# Designing an antibody against Immunity protein 22

The target is Immunity protein 22 from Pseudomonadales, or possibly one domain of it. The site is mostly loop, bordered by short stretches of strand and helix.

Target sequence: MPHPRQETLNHPDALDCTVYRPDEQDPDAEEQDLGDAKVLITGAFETPLDWDAHQREDYFGEEDPTHFVTAHIECLAKPATKAFFMAESGDYVAVQASLDEVVMYYVYDHEETDHGRHYVLIRDDEEL

Starting antibody Fv: VH: EVQLVESGPGLVQPSQSLSITCTVSGFPKTPYADHWVRQSPGKGLEWLGVIAYDGEKLYNAAFISRLSITKDNSKSQVFFKMNSLQPNDTAVYYCDRVEYGRPVSDYWGQGTLVTVSA VL: DVLMTQSPLSLPVSLGDQASISCRSSQTLLLSSNINVLEWYLQKPGQSPKLLIYKASNREYGVPDRFSGSGSGTDFTLKISRVEAEDLGVYYCFQGWDDTATFGGGTKLEIK

Modelled complex:
């Protein structure tokens, strides 16, 4: 069976992206460009069935729930090399949605699973 | 806590093969890569190769013709095999796991001495 | 292959001195993302190596702030502002950013 990483890298719907990491010490500093990756957006984020309304409100905060999506992200650098990285909560993902359009996402959450790391991203409509 | 233990033969005759097993305790929480490094007596560190969590491998070009690195994820083991040993292959052999996360974690085994008879 | 050259090979010091160790690579270690993929390791006598510095200047967790890494591209430096007894051993630089990896030849930090 193919490794989950290779399934994402080779997926026909995967999009080119670049991952950026904000400076934790200086929010005015430029984000660090971690490098290029593939992102596969898998659908709308759905909260666990056992959450009550308070848990859902706490999770989404003031963000529009319809902007939350699930995704896989895999960097292009080989895992055997020191150039390898993983996107993490707090990162920005600049997705090449079309030839002329880059769509920004914010990495909200992630979880390690038996099928690799699953991400929850927020589409950032306010960024031009 | 991640711990690595190398298990090897100790003494090897010239022209024979070396097999070392690195057993890793604990389950990885993030993607990782397992490196093999050796150190000849009184000398520096020499990188031999790496196998990553997805099975990708890289080998030191000087060793690629006689080196094989494999793994068994179900047993949490990494296997190092090197053919055609000669006395100058006498060294301490280390396995080293790098786990990619926040922060990056680096774990070394204690090393195993392999002596190739003169 | 990327050649990693360290100097000096041996660095005798008195406790409390500043120490400076150089590492030069035959190829740039600077990625297009402006990250230098260079690491520093310390091997104390009778021990396995231990990571000190990654990405040229970032201290690993638990490494004292008297250790600092600097440099970019092909020229890198590790500095120890005040050498202590537990700092003695052999220091190695290391690169592994592409399809190969290489240790430097090592620098032995020892008491005069």
């Amino acid at each position: 069976m193919p490794h989950p990483r290779q399934e994402t890298l080779n997926h026909p719907d995967a999009l080119d992206c670049t991952v950026y990491r904000p400076d934790e010490q200086d929010p005015d500093a430029e984000e660090q460009d971690l490098g290029d990756a593939k992102v596969l957006i898998t659908g709308a984020f759905e909260t666990p069935l056992d959450w009550d309304a308070h848990q859902r409100e706490d999770y989404f905060g003031e963000e529009d729930p319809t902007h939350f999506v699930t995704a896989h992200i895999e960097c292009l650098a080989k895992p055997a090399t020191k150039a390898f990285f993983m996107a993490e909560s707090g990162d920005y993902v600049a997705v090449q949605a079309s030839l002329d359009e880059v769509v920004m996402y914010y990495v909200y959450d992630h979880e390690e699973t038996d099928h690799g790391r699953h991400y929850v991203l927020i589409r950032d409509d306010e960024e031009l | 806590e991640v711990q690595l233990v190398e298990s090897g033969p100790g003494l090897v005759q010239p022209s024979q093969s070396l097999s070392i097993t690195c057993t890793v305790s604990g389950f990885p929480k993030t993607p990782y890569a397992d490196h093999w490094v050796r150190q000849s007596p009184g000398k520096g560190l020499e990188w031999l190769g790496v196998i990553a969590y997805d099975g990708e491998k890289l080998y030191n070009a000087a060793f690629i013709s006689r080196l094989s690195i494999t793994k068994d994820n179900s047993k949490s083991q990494v296997f190092f095999k090197m053919n055609s040993l000669q006395p100058n292959d006498t060294a301490v052999y280390y396995c080293d796991r790098v786990e990619y996360g926040r922060p990056v974690s680096d774990y070394w085994g204690q090393g195993t001495l392999v002596t190739v008879s003169a | 292959d990327v050649l990693m050259t360290q100097s000096p090979l041996s660095l005798p010091v008195s406790l409390g001195d500043q120490a400076s160790i150089s590492c030069r690579s035959s190829q740039t270690l600077l990625l297009s993302s402006n990250i230098n993929v260079l690491e520093w390791y310390l091997q104390k006598p009778g021990q396995s190596p231990k990571l000190l510095i990654y990405k040229a200047s970032n201290r690993e967790y638990g490494v004292p702030d008297r250790f600092s890494g600097s440099g970019s591209g092909t020229d890198f430096t590790l500095k120890i502002s005040r050498v202590e007894a537990e700092d003695l051993g052999v220091y190695y630089c290391f690169q592994g950013w592409d399809d190969t990896a290489t240790f430097g030849g090592g620098t032995k930090l020892e008491i005069k």

Residues are numbered sequentially along each chain, without an antibody numbering scheme. All structures and outcomes here are model predictions, so experiments might show something different. Each design is compared with the incumbent, the best design so far.

## Heavy-chain loops and target residues 79–84

What happens with heavy-chain Y53R and L58I, both in CDR-H2?

Result: The pair is predicted to impair binding. Y53 rests against target H3, P79 and F84, whereas arginine only grazes target E112. I58 keeps leucine's contact with target A80, so the lost aromatic packing is the likelier cause.

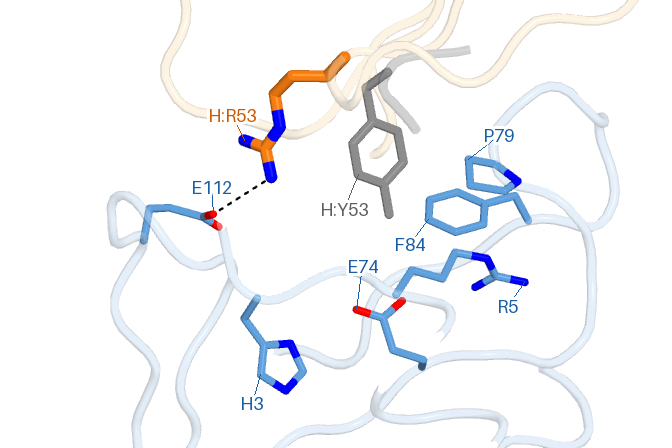
Heavy-chain Y53R near target H3, P79, F84 and E112, with the old side chain gray, the new one orange and target residues blue. Only one of the repeated predictions is pictured each time, with dashes for its possible hydrogen bonds; the text goes by what most predictions agree on, which may be fewer bonds.

How do heavy-chain A52P and Y53S fare in the same loop?

Result: The calculation disfavors them. Proline keeps alanine's contact with target P79 but loses A80, and the small serine makes no lasting contact. The antibody shifts, and heavy-chain D54 leaves target H3 and P79. A stiffer loop and a missing ring could both contribute.

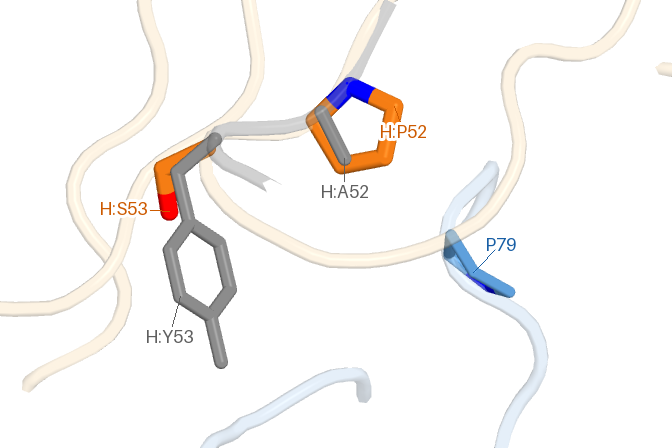
Heavy-chain Y53S and A52P beside target P79.

What about heavy-chain V50P in CDR-H2 with Y100F in CDR-H3?

Result: This design is predicted to be damaging. Proline still touches target A80, and phenylalanine still meets target F84. Without tyrosine's hydroxyl, however, the hydrogen bonds to the target backbone at P79 and T81 disappear. That is a plausible cost, though proline may add its own.

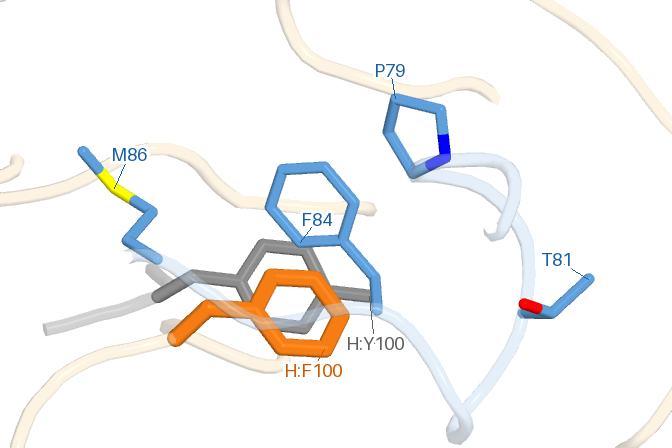
Heavy-chain Y100F with target P79, T81, F84 and M86.

## Heavy-chain and light-chain loops across the site

What follows from heavy-chain E56D in CDR-H2 and light-chain L31Y in CDR-L1?

Result: They are predicted to improve binding, and this design becomes the incumbent. The shorter D56 stays against target K78 and A80 but gives up a hydrogen bond to the A80 backbone. Y31 settles on target A83, which leucine hardly reaches, and neighboring light-chain S32 gains a hydrogen bond to the backbone of target D33. The larger ring may supply the gain, but neither edit is tested alone.

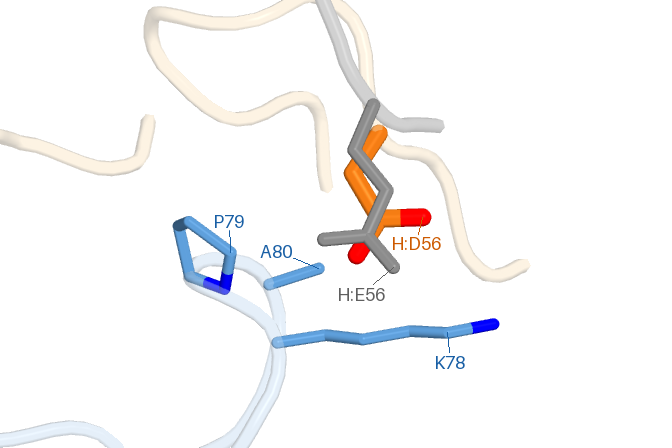
Heavy-chain E56D beside target K78, P79 and A80.

How does heavy-chain Y53F do by itself?

Result: It is disfavored by the calculation. Phenylalanine keeps the contact with target P79 and adds F84, while heavy-chain contacts with target K78, M86 and E88 drop away and others form elsewhere. Tyrosine seems preferred even to its closest relative, though the contacts do not show why.

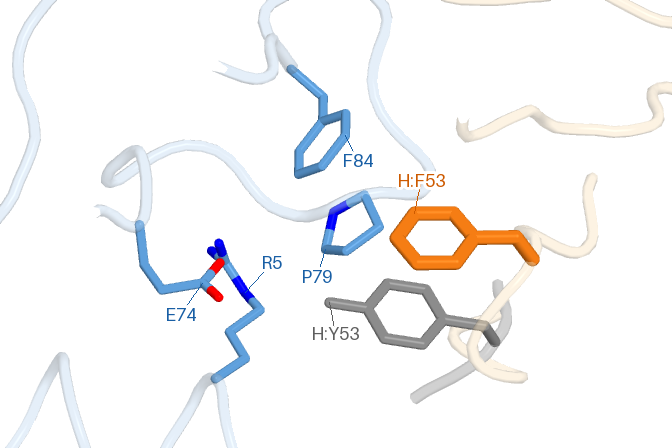
Heavy-chain Y53F among target R5, E74, P79 and F84.

What do heavy-chain A52Y in CDR-H2 and R102N in CDR-H3 do together?

Result: They are predicted to impair binding severely. The antibody can no longer be placed reliably, so the new contacts are unknown. In the incumbent, A52 sits against target P79 and A80, where tyrosine may not fit. R102 forms a salt bridge with target E24 and a hydrogen bond to the S89 backbone, and asparagine is shorter and uncharged. Either edit could be responsible.

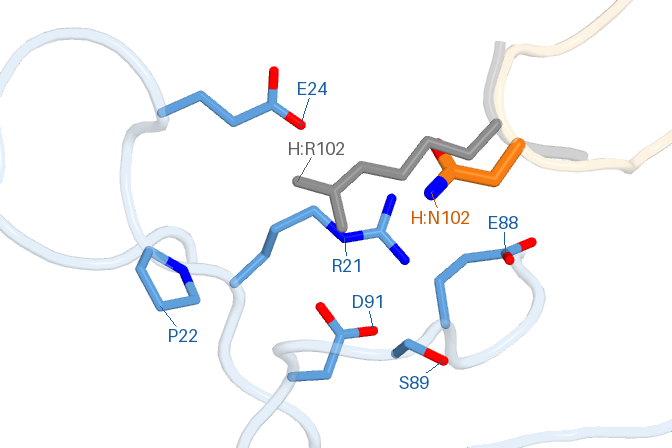
Heavy-chain R102N with target R21, E24, E88 and S89.

What is the effect of heavy-chain P103R in CDR-H3 and light-chain D98Y in CDR-L3?

Result: The calculation favors the pair, and both edits join the incumbent. Proline has no stable contact, but arginine reaches target E24 and forms a salt bridge. Y98 makes no lasting contact, and the aspartate it replaces only brushes target T81. Elsewhere, heavy-chain H35 and light-chain Y41 engage target K82, while heavy-chain D56 loses its contacts. Added positive charge near an acidic residue may help, but the credit cannot be divided.

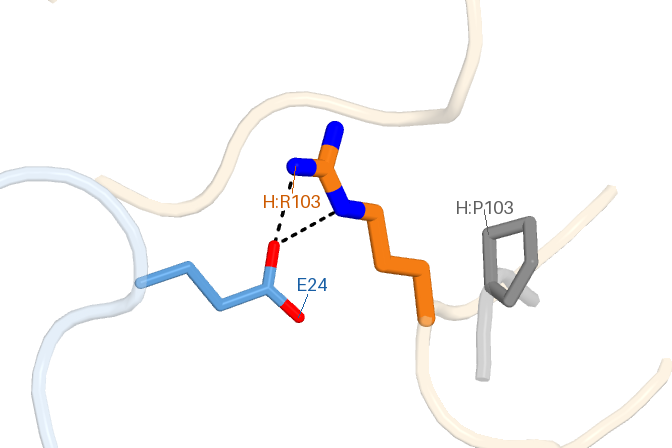
Heavy-chain P103R and target E24.

## Around target K82 and A83

How does the incumbent respond to heavy-chain H35D in CDR-H1 and light-chain K55M in CDR-L2?

Result: The combination is predicted to be damaging. D35 replaces histidine's packing against target K82 with a salt bridge, but light-chain Y41 loses its hydrogen bond to that lysine. Methionine cannot reproduce the hydrogen bond from K55 to the backbone of target A83, and makes only glancing contact. The new charge pair apparently does not repay these losses.

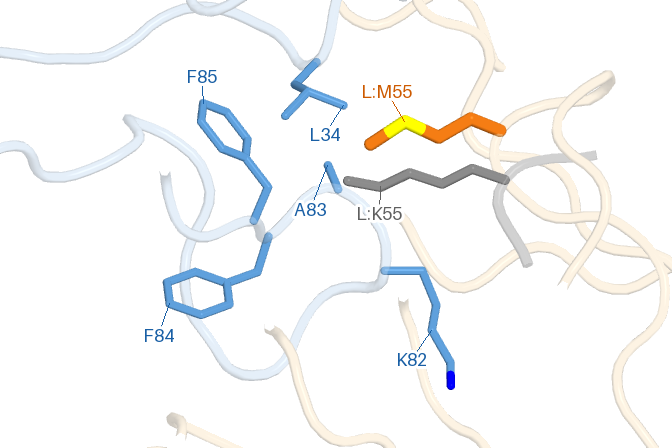
Light-chain K55M near target L34, K82, A83, F84 and F85.

What comes of heavy-chain R102M in CDR-H3 with light-chain G96P in CDR-L3?

Result: The calculation strongly disfavors them. Methionine lies against target R21 and E88 but lacks arginine's hydrogen bonds to E88 and S89. Proline touches target K82 without glycine's backbone-to-backbone hydrogen bond, and light-chain V37 and F94 lose their hold on that lysine. Both edits trade polar bonds for nonpolar contact, and either could account for the decline.

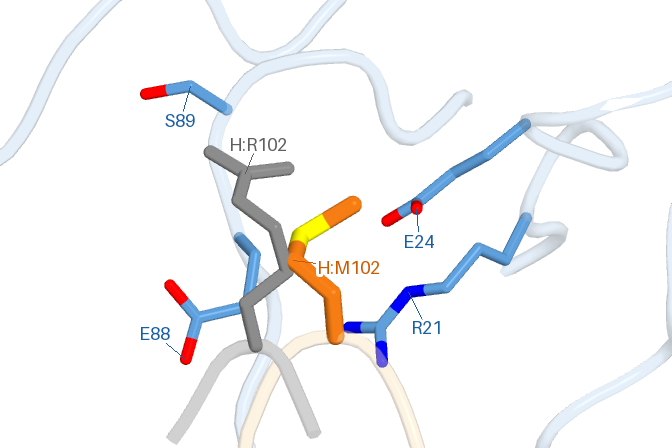
Heavy-chain R102M with target R21, E24, E88 and S89.

Where does light-chain Y31K, in CDR-L1, lead?

Result: It is predicted to impair binding. Tyrosine covers target A77 and A83, while lysine finds no steady partner, and salt bridges gained elsewhere do not compensate. These small nonpolar residues probably suit a broad ring better than a flexible, charged chain.

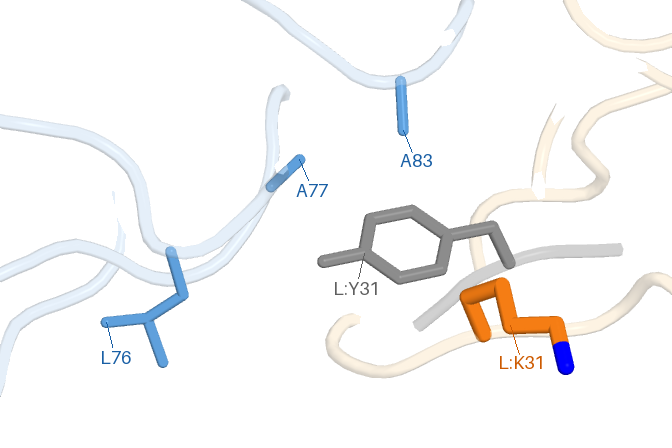
Light-chain Y31K beside target L76, A77 and A83.

What happens with light-chain E39L, at the end of CDR-L1?

Result: This edit is predicted to be highly damaging. Leucine still presses against target K82 but cannot form glutamate's salt bridge. The lysine is enclosed by antibody side chains, so leaving its charge without that partner is probably costly.

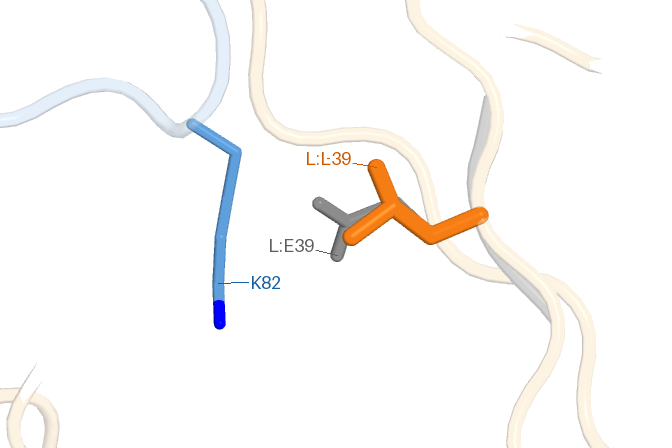
Light-chain E39L and target K82.

And how does light-chain E39R fare?

Result: It is strongly disfavored by the calculation. Arginine hydrogen-bonds to the backbone of target K82 but brings a positive charge close to the lysine's own. Heavy-chain D96 picks up a salt bridge to K82, while light-chain Y31 loses target A77 and A83. Both substitutions suggest that position 39 needs its negative charge.

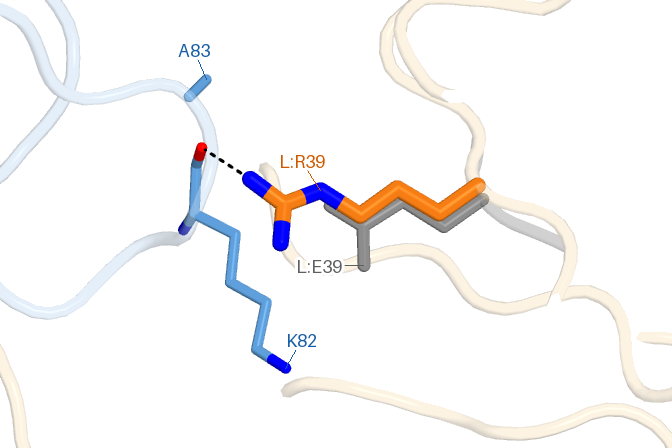
Light-chain E39R next to target K82 and A83.

## The rim near target H3 and D33

What do heavy-chain D54F in CDR-H2 and light-chain N34K in CDR-L1 bring?

Result: The pair is predicted to impair binding. Lysine forms a salt bridge with target D33, which asparagine scarcely touches. Phenylalanine keeps target H3 and exchanges P79 for M86 and G116. The antibody shifts, pulling heavy-chain Y53 off target H3 and P79 and heavy-chain P31 off target F84. This disruption may outweigh the new contacts.

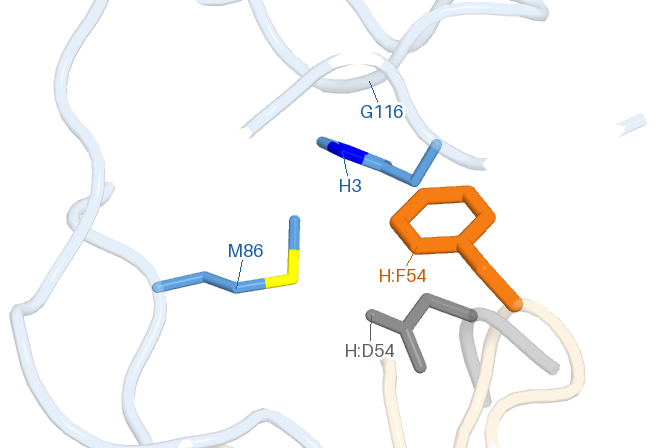
Heavy-chain D54F with target H3, M86 and G116.

How does light-chain S32T, in CDR-L1, compare with the incumbent?

Result: It is predicted to be advantageous and is carried forward. In the incumbent, serine only skims target D36. Threonine nestles against target D33 and hydrogen-bonds to its backbone, although light-chain Y31 loses target A77 and light-chain I35 loses target L34. The extra methyl group may add packing and steady the hydroxyl's orientation.

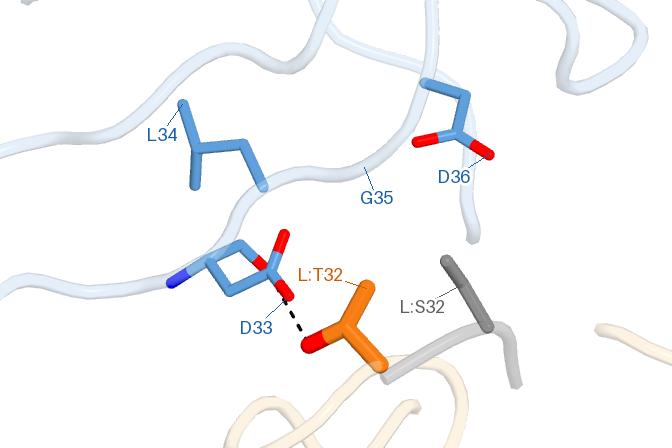
Light-chain S32T along target D33, L34, G35 and D36.

## What the target wants

The best design carries heavy-chain E56D and P103R with light-chain L31Y, S32T and D98Y. The calculation strongly favors it over the start and places it confidently.

Its sequence: VH: EVQLVESGPGLVQPSQSLSITCTVSGFPKTPYADHWVRQSPGKGLEWLGVIAYDGDKLYNAAFISRLSITKDNSKSQVFFKMNSLQPNDTAVYYCDRVEYGRRVSDYWGQGTLVTVSA VL: DVLMTQSPLSLPVSLGDQASISCRSSQTLLYTSNINVLEWYLQKPGQSPKLLIYKASNREYGVPDRFSGSGSGTDFTLKISRVEAEDLGVYYCFQGWYDTATFGGGTKLEIK

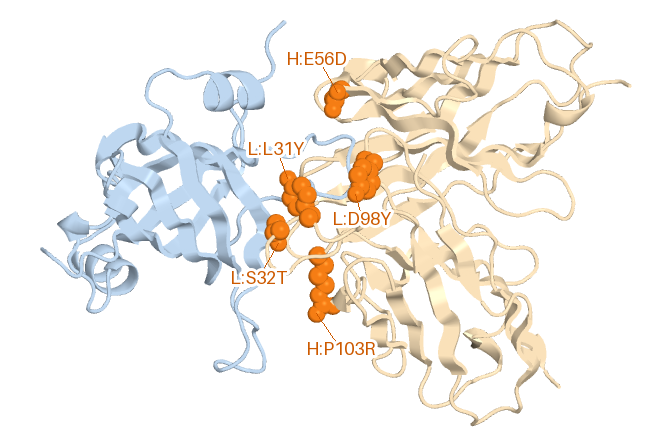
The whole final complex, with the target pale blue, the binder pale orange and side chains that differ from the start as orange spheres.

The predictions favor an interface centered on target K82. The clearest need is glutamate at light-chain 39, supported by light-chain Y41, V37 and F94 and a backbone hydrogen bond from G96. Nearby, they favor tyrosine at light-chain 31 against target A83 and threonine at 32 against target D33.

On the heavy chain, the favored designs keep a small A52 against target P79 and A80, Y53 against H3 and P79, and Y100 packing on F84 while bonding to the T81 backbone. They also keep R102 facing target E24, E88 and S89. R103 arrives with a predicted gain, but in the final model it is R102 that holds the salt bridge to E24.

The predictions argue against a nonpolar or positive residue at light-chain 39, lysine at light-chain 31, and replacing heavy-chain Y53. Less certainly, because those edits come in pairs, they discourage prolines at heavy-chain 50 or 52 or light-chain 96, loss of heavy-chain R102, and new salt bridges that come at the expense of existing packing or hydrogen bonds.